Target, a Mov34/MPN/PAD-1 family protein from Pseudomonadota: MLYVSSWSALDRRVLLSFSDAVIAVFQTYVQDRQAGYEAGGILMGTVHGQHMLVSEATQPTPHDRRSRFRFERSTRNHQGMASLRWRKSCGTVRYLGDWHTHPEESPIPSNIDRKEWAKLACQRQDGRPSLCVIVGSASLFVSLAFKNGAIEKLASIPG

Starting minibinder: SEEEKKLMIRAVKRFVDDFVEYSGGKLSKKAKKQLKKAEKKLIKAAKKGDKKVVVELPDGFGPIPLSFLYKIYKNALQ

The predicted pose of the binder on its target:
């Protein structure tokens, strides 16, 4: 199964691409309805104004809490990974947002997801929106969460 | 390759068409002029295979390299 890698928001005024490496992480951890545990991590990459190239996704760690219905990332391990990548890239690869899995084919954020995304966006110190991705079994839900509480769903760029 | 250059040109044209289509008719004369200049620069760069060329786009879209546009639109053209 191939997830769509190119996405847009705000009438194509914000462009985003997931690298093959990020898509591969999503495919590795996709949750099925019968056996899989929820997975997640953070998303990192480069920015060009409002536009984003998502180049890295962290993977679940032994310190993360996982169940069928909930993923709680260990802040220490994922923050450490983001800081290391930022330093190694001389400040060009940065934290962009978070990803997690849902078992359904076409995922829709829960009320809990929306509240967590608002919290993440409010806590950002760089003023950028938080990229918030749900990986479903057949498709992605891709969104930007803003400090003002707005959530903007991205649309795939069709082939 | 010549095939890649042709694909980059198509990607630029598709991007410009989308930019205009999704403006909803709200592009100023200045923005249209700037977009046309940017398109010419990107097509010239694509013909040379120069993916690092960066253009400024109107209405707060900001600077964007040809390589990024190509990555976004490459698979949409197939």
């Amino acid at each position: 199964m191939l997830y769509v890698s190119s996405w847009s928001a705000l009438d194509r005024r914000v462009l985003l691409s997931f690298s093959d490496a990020v898509i591969a992480v999503f495919q590795t951890y996709v949750q099925d309805r019968q056996a899989g545990y929820e997975a997640g991590g953070i998303l990192m990459g480069t920015v060009h104004g409002q536009h984003m190239l998502v180049s890295e996704a962290t993977q679940p760690t032994p310190h993360d809490r996982r169940s069928r219905f909930r993923f709680e990332r260990s802040t220490r391990n994922h923050q450490g990974m983001a800081s290391l990548r930022w330093r190694k890239s001389c400040g060009t690869v940065r934290y962009l947002g978070d990803w997690h899995t849902h078992p359904e084919e076409s995922p829709i954020p829960s009320n809990i997801d929306r509240k967590e995304w608002a919290k993440l966006a409010c806590q950002r110190q760089d003023g950028r929106p938080s990229l918030c991705v749900i990986v479903g079994s057949a498709s992605l839900f891709v969104s930007l969460a803003f400090k003002n509480g707005a959530i903007e769903k991205l649309a795939s760029i069709p082939g | 390759s010549e095939e890649e250059k042709k694909l980059m040109i198509r990607a630029v044209k598709r991007f410009v068409d989308d930019f205009v289509e999704y403006s909803g008719g709200k592009l100023s004369k200045k923005a249209k002029k700037q977009l046309k200049k940017a398109e010419k620069k990107l097509i010239k760069a694509a013909k040379k295979g120069d993916k690092k060329v960066v253009v400024e786009l109107p209405d707060g879209f900001g600077p964007i390299p040809l390589s990024f546009l190509y990555k976004i639109y490459k698979n949409a053209l197939q």

Nothing was assayed: all structures and effects on binding are model predictions.

The first variant had tyrosine in place of the binder's Phe68, which packed against the target's Leu15, His51, Met52 and Leu53. Carrying it, the modelled complex appeared less stable than the starting design, which remained the best design so far. No reliable pose emerged; a hydroxyl may fit poorly in this largely nonpolar patch.

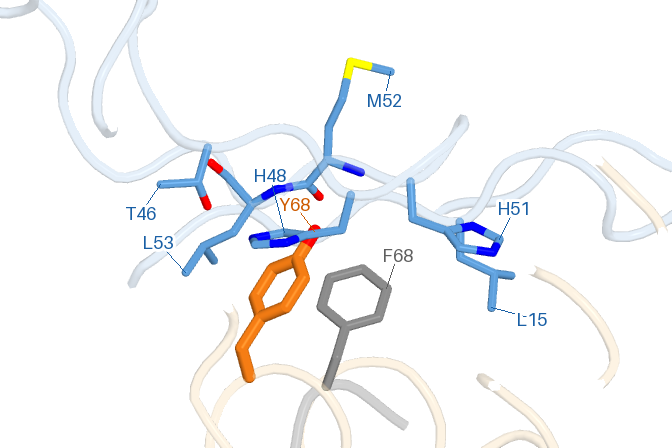
Tyrosine in place of Phe68 near the target's Leu15, His51, Met52 and Leu53, with the old side chain gray, the new one orange and target residues blue. Throughout, dashed lines are the polar contacts of just the one model drawn; the text goes by what most predictions agree on, which may be fewer bonds.

Next came aspartate in place of Lys71, which rested on the target's Leu53. This rendered the binder less potent in prediction, with an uncertain pose, and was dropped. Aspartate probably lacked the long carbon stem needed to cover a leucine.

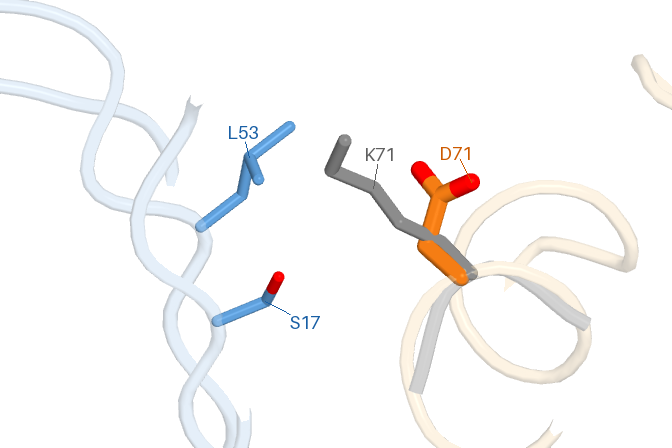
Aspartate in place of Lys71, with target Ser17 and Leu53.

Lysine went in place of Leu69, which only grazed the target's Leu15. Introducing it lowered predicted affinity sharply and left the binder's placement unclear. So faint a contact explained little; the leucine may have supported the binder's own fold.

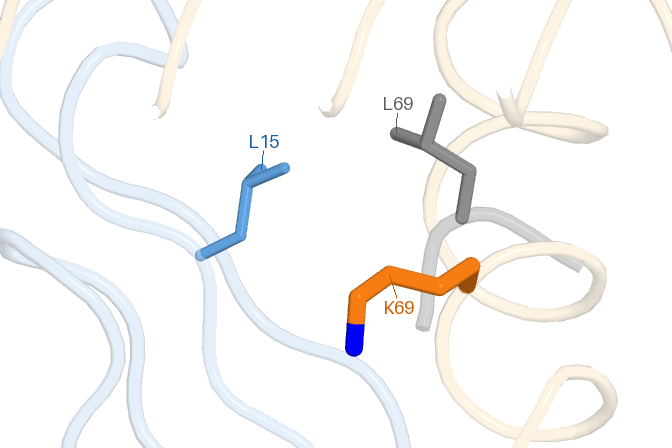
Lysine in place of Leu69, beside target Leu15.

Isoleucine was tried in place of Leu27, a loop residue brushing the target's Arg13. With it, the modelled complex seemed more loosely bound, and no dependable pose was found. The contacts offered no clear reason.

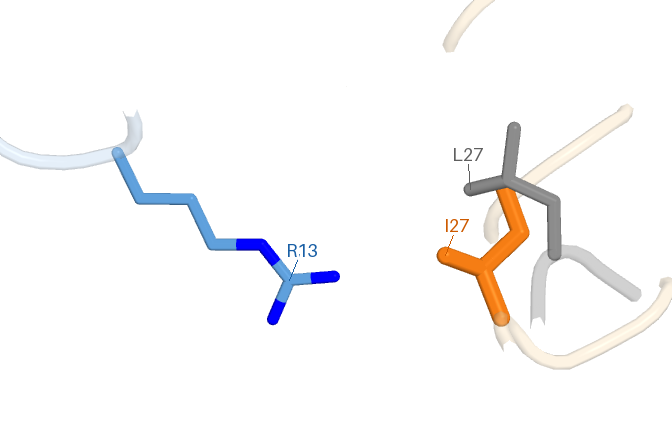
Isoleucine in place of Leu27, beside target Arg13.

One variant paired histidine in place of Phe19 with methionine in place of Ile72. Phe19 packed on the target's Arg13 and made a backbone hydrogen bond to it; Ile72 did both with Ser6 and also touched Leu15, Leu16 and Ser17. Logged both mutations. Predicted affinity: greatly worsened. The pose was unresolved, and neither mutation could be blamed alone.

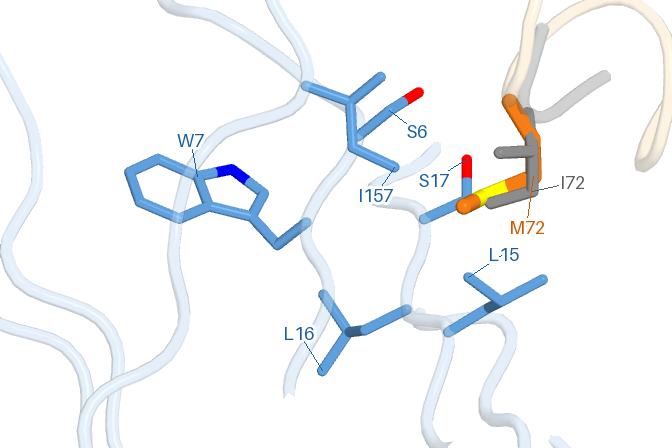
Methionine in place of Ile72, among target Ser6, Leu15, Leu16 and Ser17.

Glutamate went in place of Arg14, in the binder's first helix, at the fringe of the target's Pro158. What this produced was much weaker predicted binding, without a trustworthy pose. Reversing the charge near the target chain's end may have been unfavorable, though the marginal contact did not establish that.

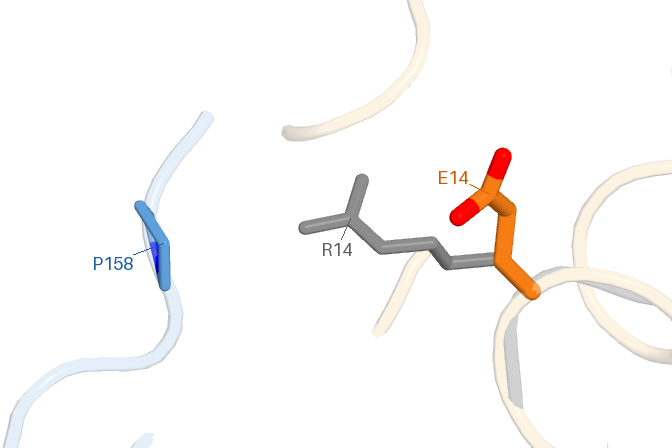
Glutamate in place of Arg14, near target Pro158.

Tryptophan was tried in place of Tyr73, which lay against the target's Ile157. Carrying it, the modelled complex appeared less stable than the best design so far. Its arrangement was uncertain; the larger ring may have fitted poorly.

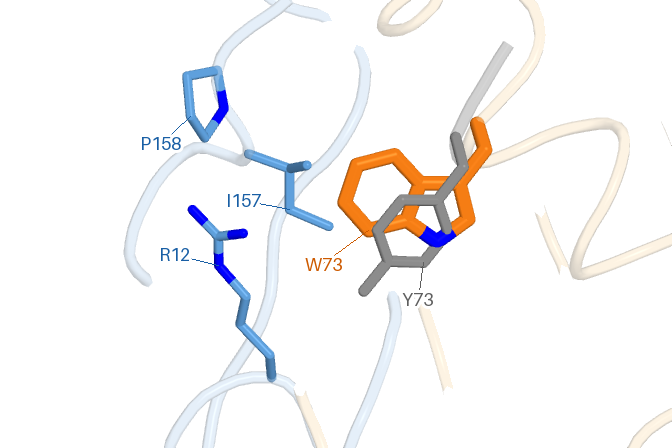
Tryptophan in place of Tyr73, with target Arg12, Ile157 and Pro158.

Proline went in place of Phe19, the partner of the target's Arg13. It rendered the binder far less potent in prediction, with no clear pose. Proline lacks a backbone amide hydrogen and probably disrupted the first helix. The starting design still stood.

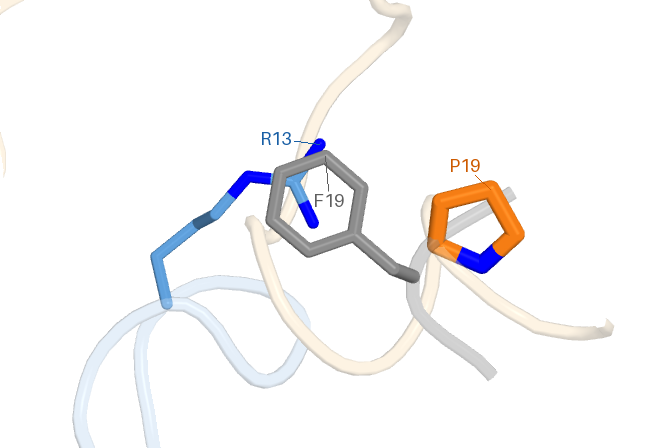
Proline in place of Phe19, beside target Arg13.

Another variant combined tryptophan in place of Phe19, again at the target's Arg13, with glutamate in place of Asp59, a loop residue without a steady target contact. Introducing the pair raised predicted affinity, making this the best design so far. Trp19 packed on Arg13 without the backbone hydrogen bond, while Glu59 formed a salt bridge to Arg13, plausibly through its longer reach. The binder's Phe15 and Asp18 gained packing on the target's Leu15 and Arg12, respectively. However, its Phe61 lost packing on Leu15 and His51, and its Arg14 came near the like-charged Arg12. The two mutations' contributions could not be separated.

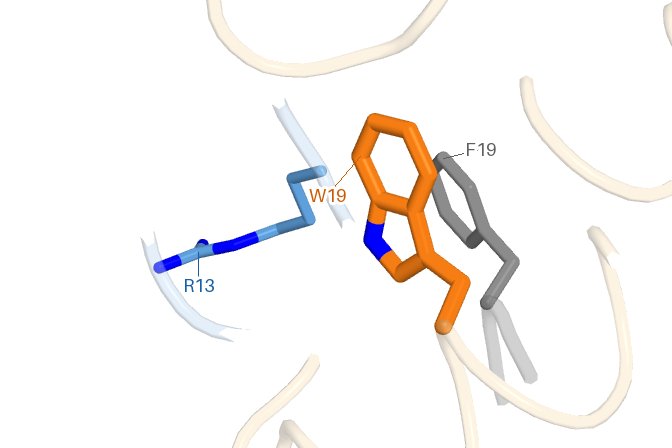
Tryptophan in place of Phe19, beside target Arg13.

On that design, tyrosine went in place of Ile72, which touched the target's Ser6, Leu15, Leu16 and Ser17. With it, the modelled complex seemed far more tightly bound, and this became the best design so far. Tyr72 kept the backbone hydrogen bond to Ser6, traded Ser17 for packing on Trp7 and Ile157, and hydrogen-bonded to the backbone of Trp7. The ring apparently filled the site better while placing its hydroxyl by a polar partner.

Elsewhere, the binder's Phe61 regained its packing, and Arg14 left the target's Arg12 and hydrogen-bonded to the backbone of Pro158. The binder's Phe15 and Trp19 lost their packing on the target.

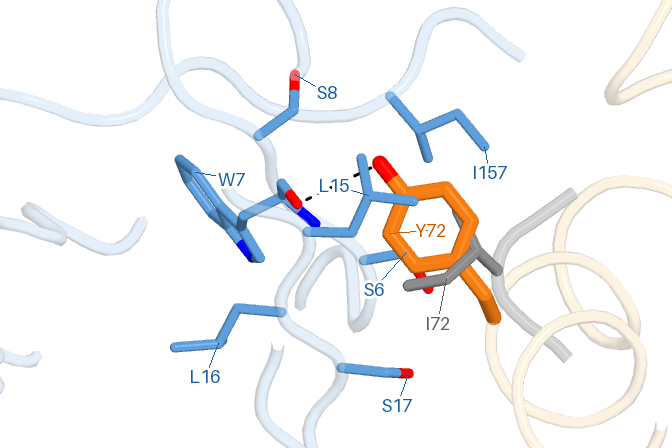
Tyrosine in place of Ile72, among target Ser6, Trp7, Leu15, Leu16 and Ile157.

Phenylalanine in place of Tyr72 removed the hydroxyl from the residue bonded to the target's Trp7 backbone. Logged the mutation. Predicted affinity: greatly worsened, so tyrosine stayed. Phe72 kept the same packing partners and the Ser6 bond, but the hydrogen bond to Trp7 vanished, and the binder's Tyr73 lost Ile157. This suggested that the hydroxyl supplied much of tyrosine's advantage.

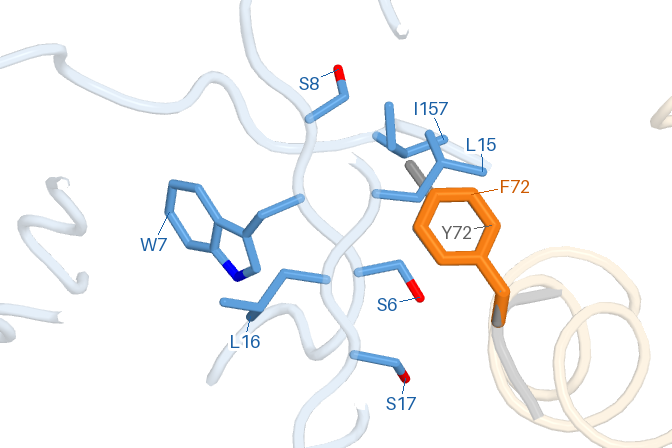
Phenylalanine in place of Tyr72, among target Ser6, Trp7, Leu15, Leu16 and Ile157.

Isoleucine went in place of Tyr73, which still packed on the target's Ile157. What it produced was much weaker predicted binding and an unreliable pose. Since tryptophan had also fared worse, the position seemed to need tyrosine's particular shape or polarity rather than nonpolar bulk alone.

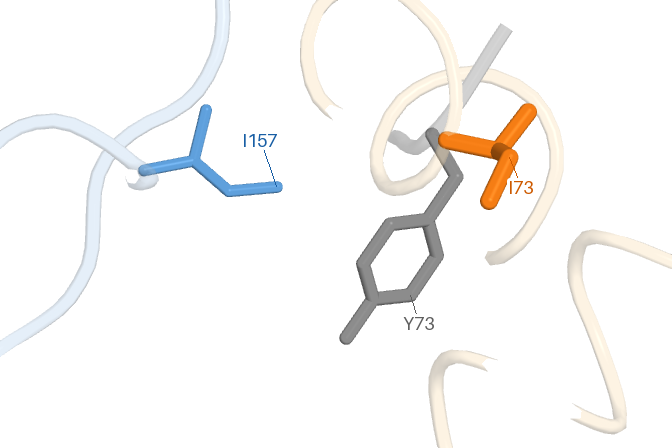
Isoleucine in place of Tyr73, beside target Ile157.

Glutamate in place of Phe61 was combined with aspartate in place of Pro65. Phe61 packed on the target's Arg13, Leu15 and His51, with a backbone hydrogen bond to His51; Pro65 lay on His48. Carrying both, the modelled complex appeared far less stable than the best design so far. The binder shifted, Glu61 formed a salt bridge with the target's Arg128, and Asp65 found no steady partner. The binder's Phe68, Tyr72 and Tyr73 lost packing on Met52, Trp7 and Ile157, respectively. The new charge pairing apparently could not repay the lost packing.

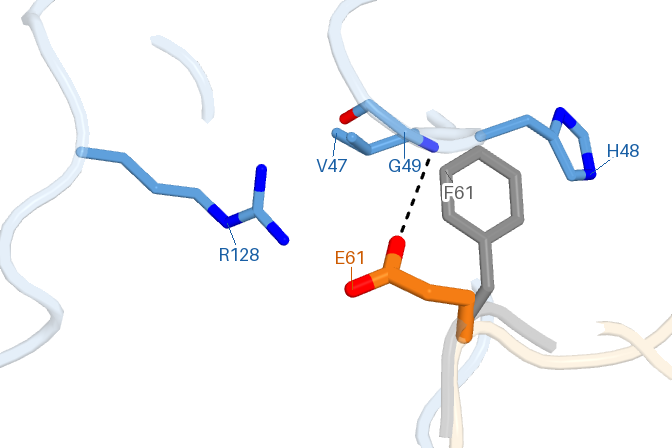
Glutamate in place of Phe61, with target Val47, His48, Gly49 and Arg128.

Isoleucine went in place of Lys74, which formed a salt bridge with the target's Asp20. It rendered the binder less potent in prediction and was discarded. Ile74 made no lasting contact, and the binder's Phe61 slipped off Leu15 and His51. Losing the positive charge opposite Asp20 was a likely cause.

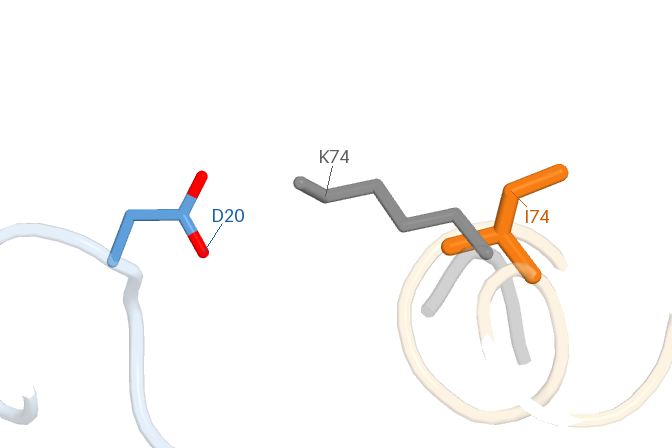
Isoleucine in place of Lys74, near target Asp20.

Tryptophan in place of Glu59 was paired with tyrosine in place of Phe68. Glu59 then made a backbone hydrogen bond to the target's Arg13, and Phe68 packed on Leu15, His48, His51, Met52 and Leu53. Introducing both lowered predicted affinity sharply, leaving no credible pose. Tyr68 had been unfavorable alone, but tryptophan's share was unknown.

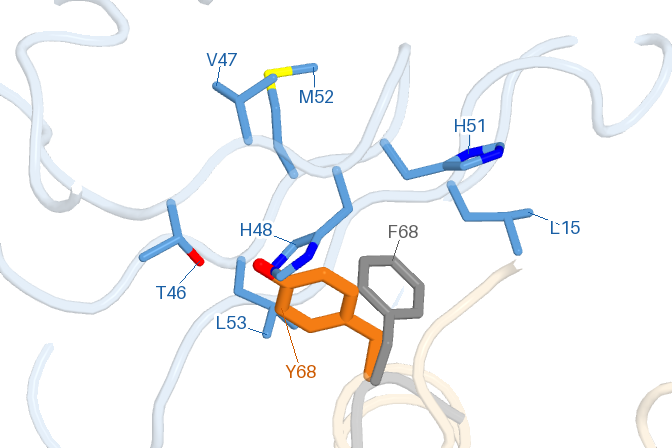
Tyrosine in place of Phe68, among target Leu15, His48, His51, Met52 and Leu53.

Tyrosine in place of Phe68 was also combined with arginine in place of Tyr72, altering the rings on the target's Leu15–Leu53 patch and beside its Trp7. With these, the modelled complex seemed far more loosely bound, and its pose was uncertain. Putting polar groups against both nonpolar surfaces may have been costly, though arginine was not tested alone.

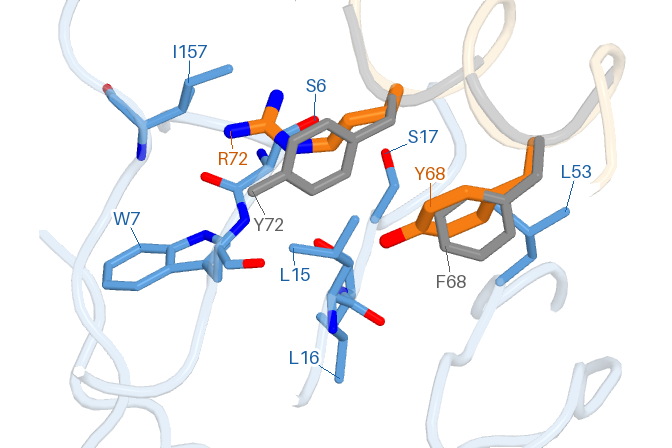
Arginine in place of Tyr72 and tyrosine in place of Phe68, with target Trp7, Leu15, Leu16 and Leu53.

Leucine went in place of Ile64, a loop residue packed on the target's His51. Logged the mutation. Predicted affinity: improved, so it was kept. Leu64 also packed on His51, so the contacts did not explain the gain; its different branching may have suited the loop.

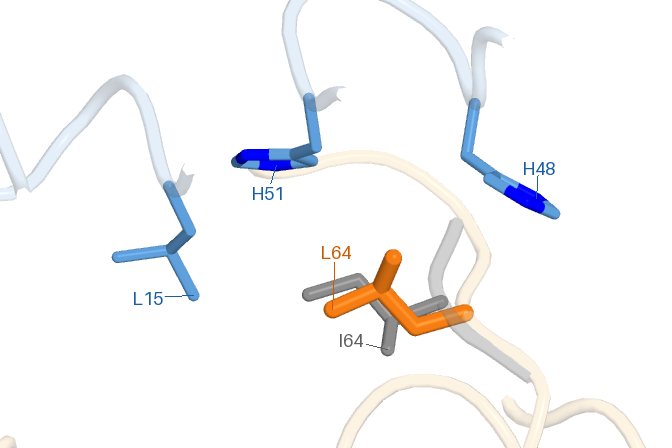
Leucine in place of Ile64, with target Leu15, His48 and His51.

This was the best design overall, carrying Trp19, Glu59, Leu64 and Tyr72. It had a confidently modelled interface and was predicted to bind far better than the start.

Its sequence: SEEEKKLMIRAVKRFVDDWVEYSGGKLSKKAKKQLKKAEKKLIKAAKKGDKKVVVELPEGFGPLPLSFLYKYYKNALQ

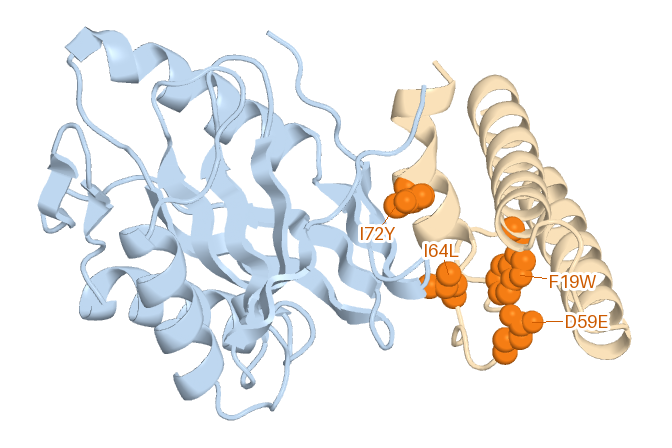
The final complex, with the target pale blue, the binder pale orange and side chains that differ from the start as orange spheres.

The predictions favored a nonpolar center: the binder's Phe61, Leu64, Pro65 and Phe68 covering the target surface around Leu15, His48, His51, Met52 and Leu53, with the long Lys71 also on Leu53. Position 72 wanted tyrosine, both to pack and to hydrogen-bond to the target's Trp7 backbone, and position 73 preferred tyrosine against Ile157.

Around this center, the favored design matched charges, pairing the binder's Asp18, Glu59 and Lys74 with the target's Arg12, Arg13 and Asp20, respectively. Its Tyr22 packed on and hydrogen-bonded to Asp11, and its Arg14 bonded to the backbone of Pro158. Trp19 came along with Glu59 but ended without a target contact.

The predictions argued against adding a hydroxyl at binder position 68 or removing it at 72, acids at 14, 71, or 61 and 65 together, and proline at 19. They also favored keeping Leu27 and Leu69, although both barely reached the target.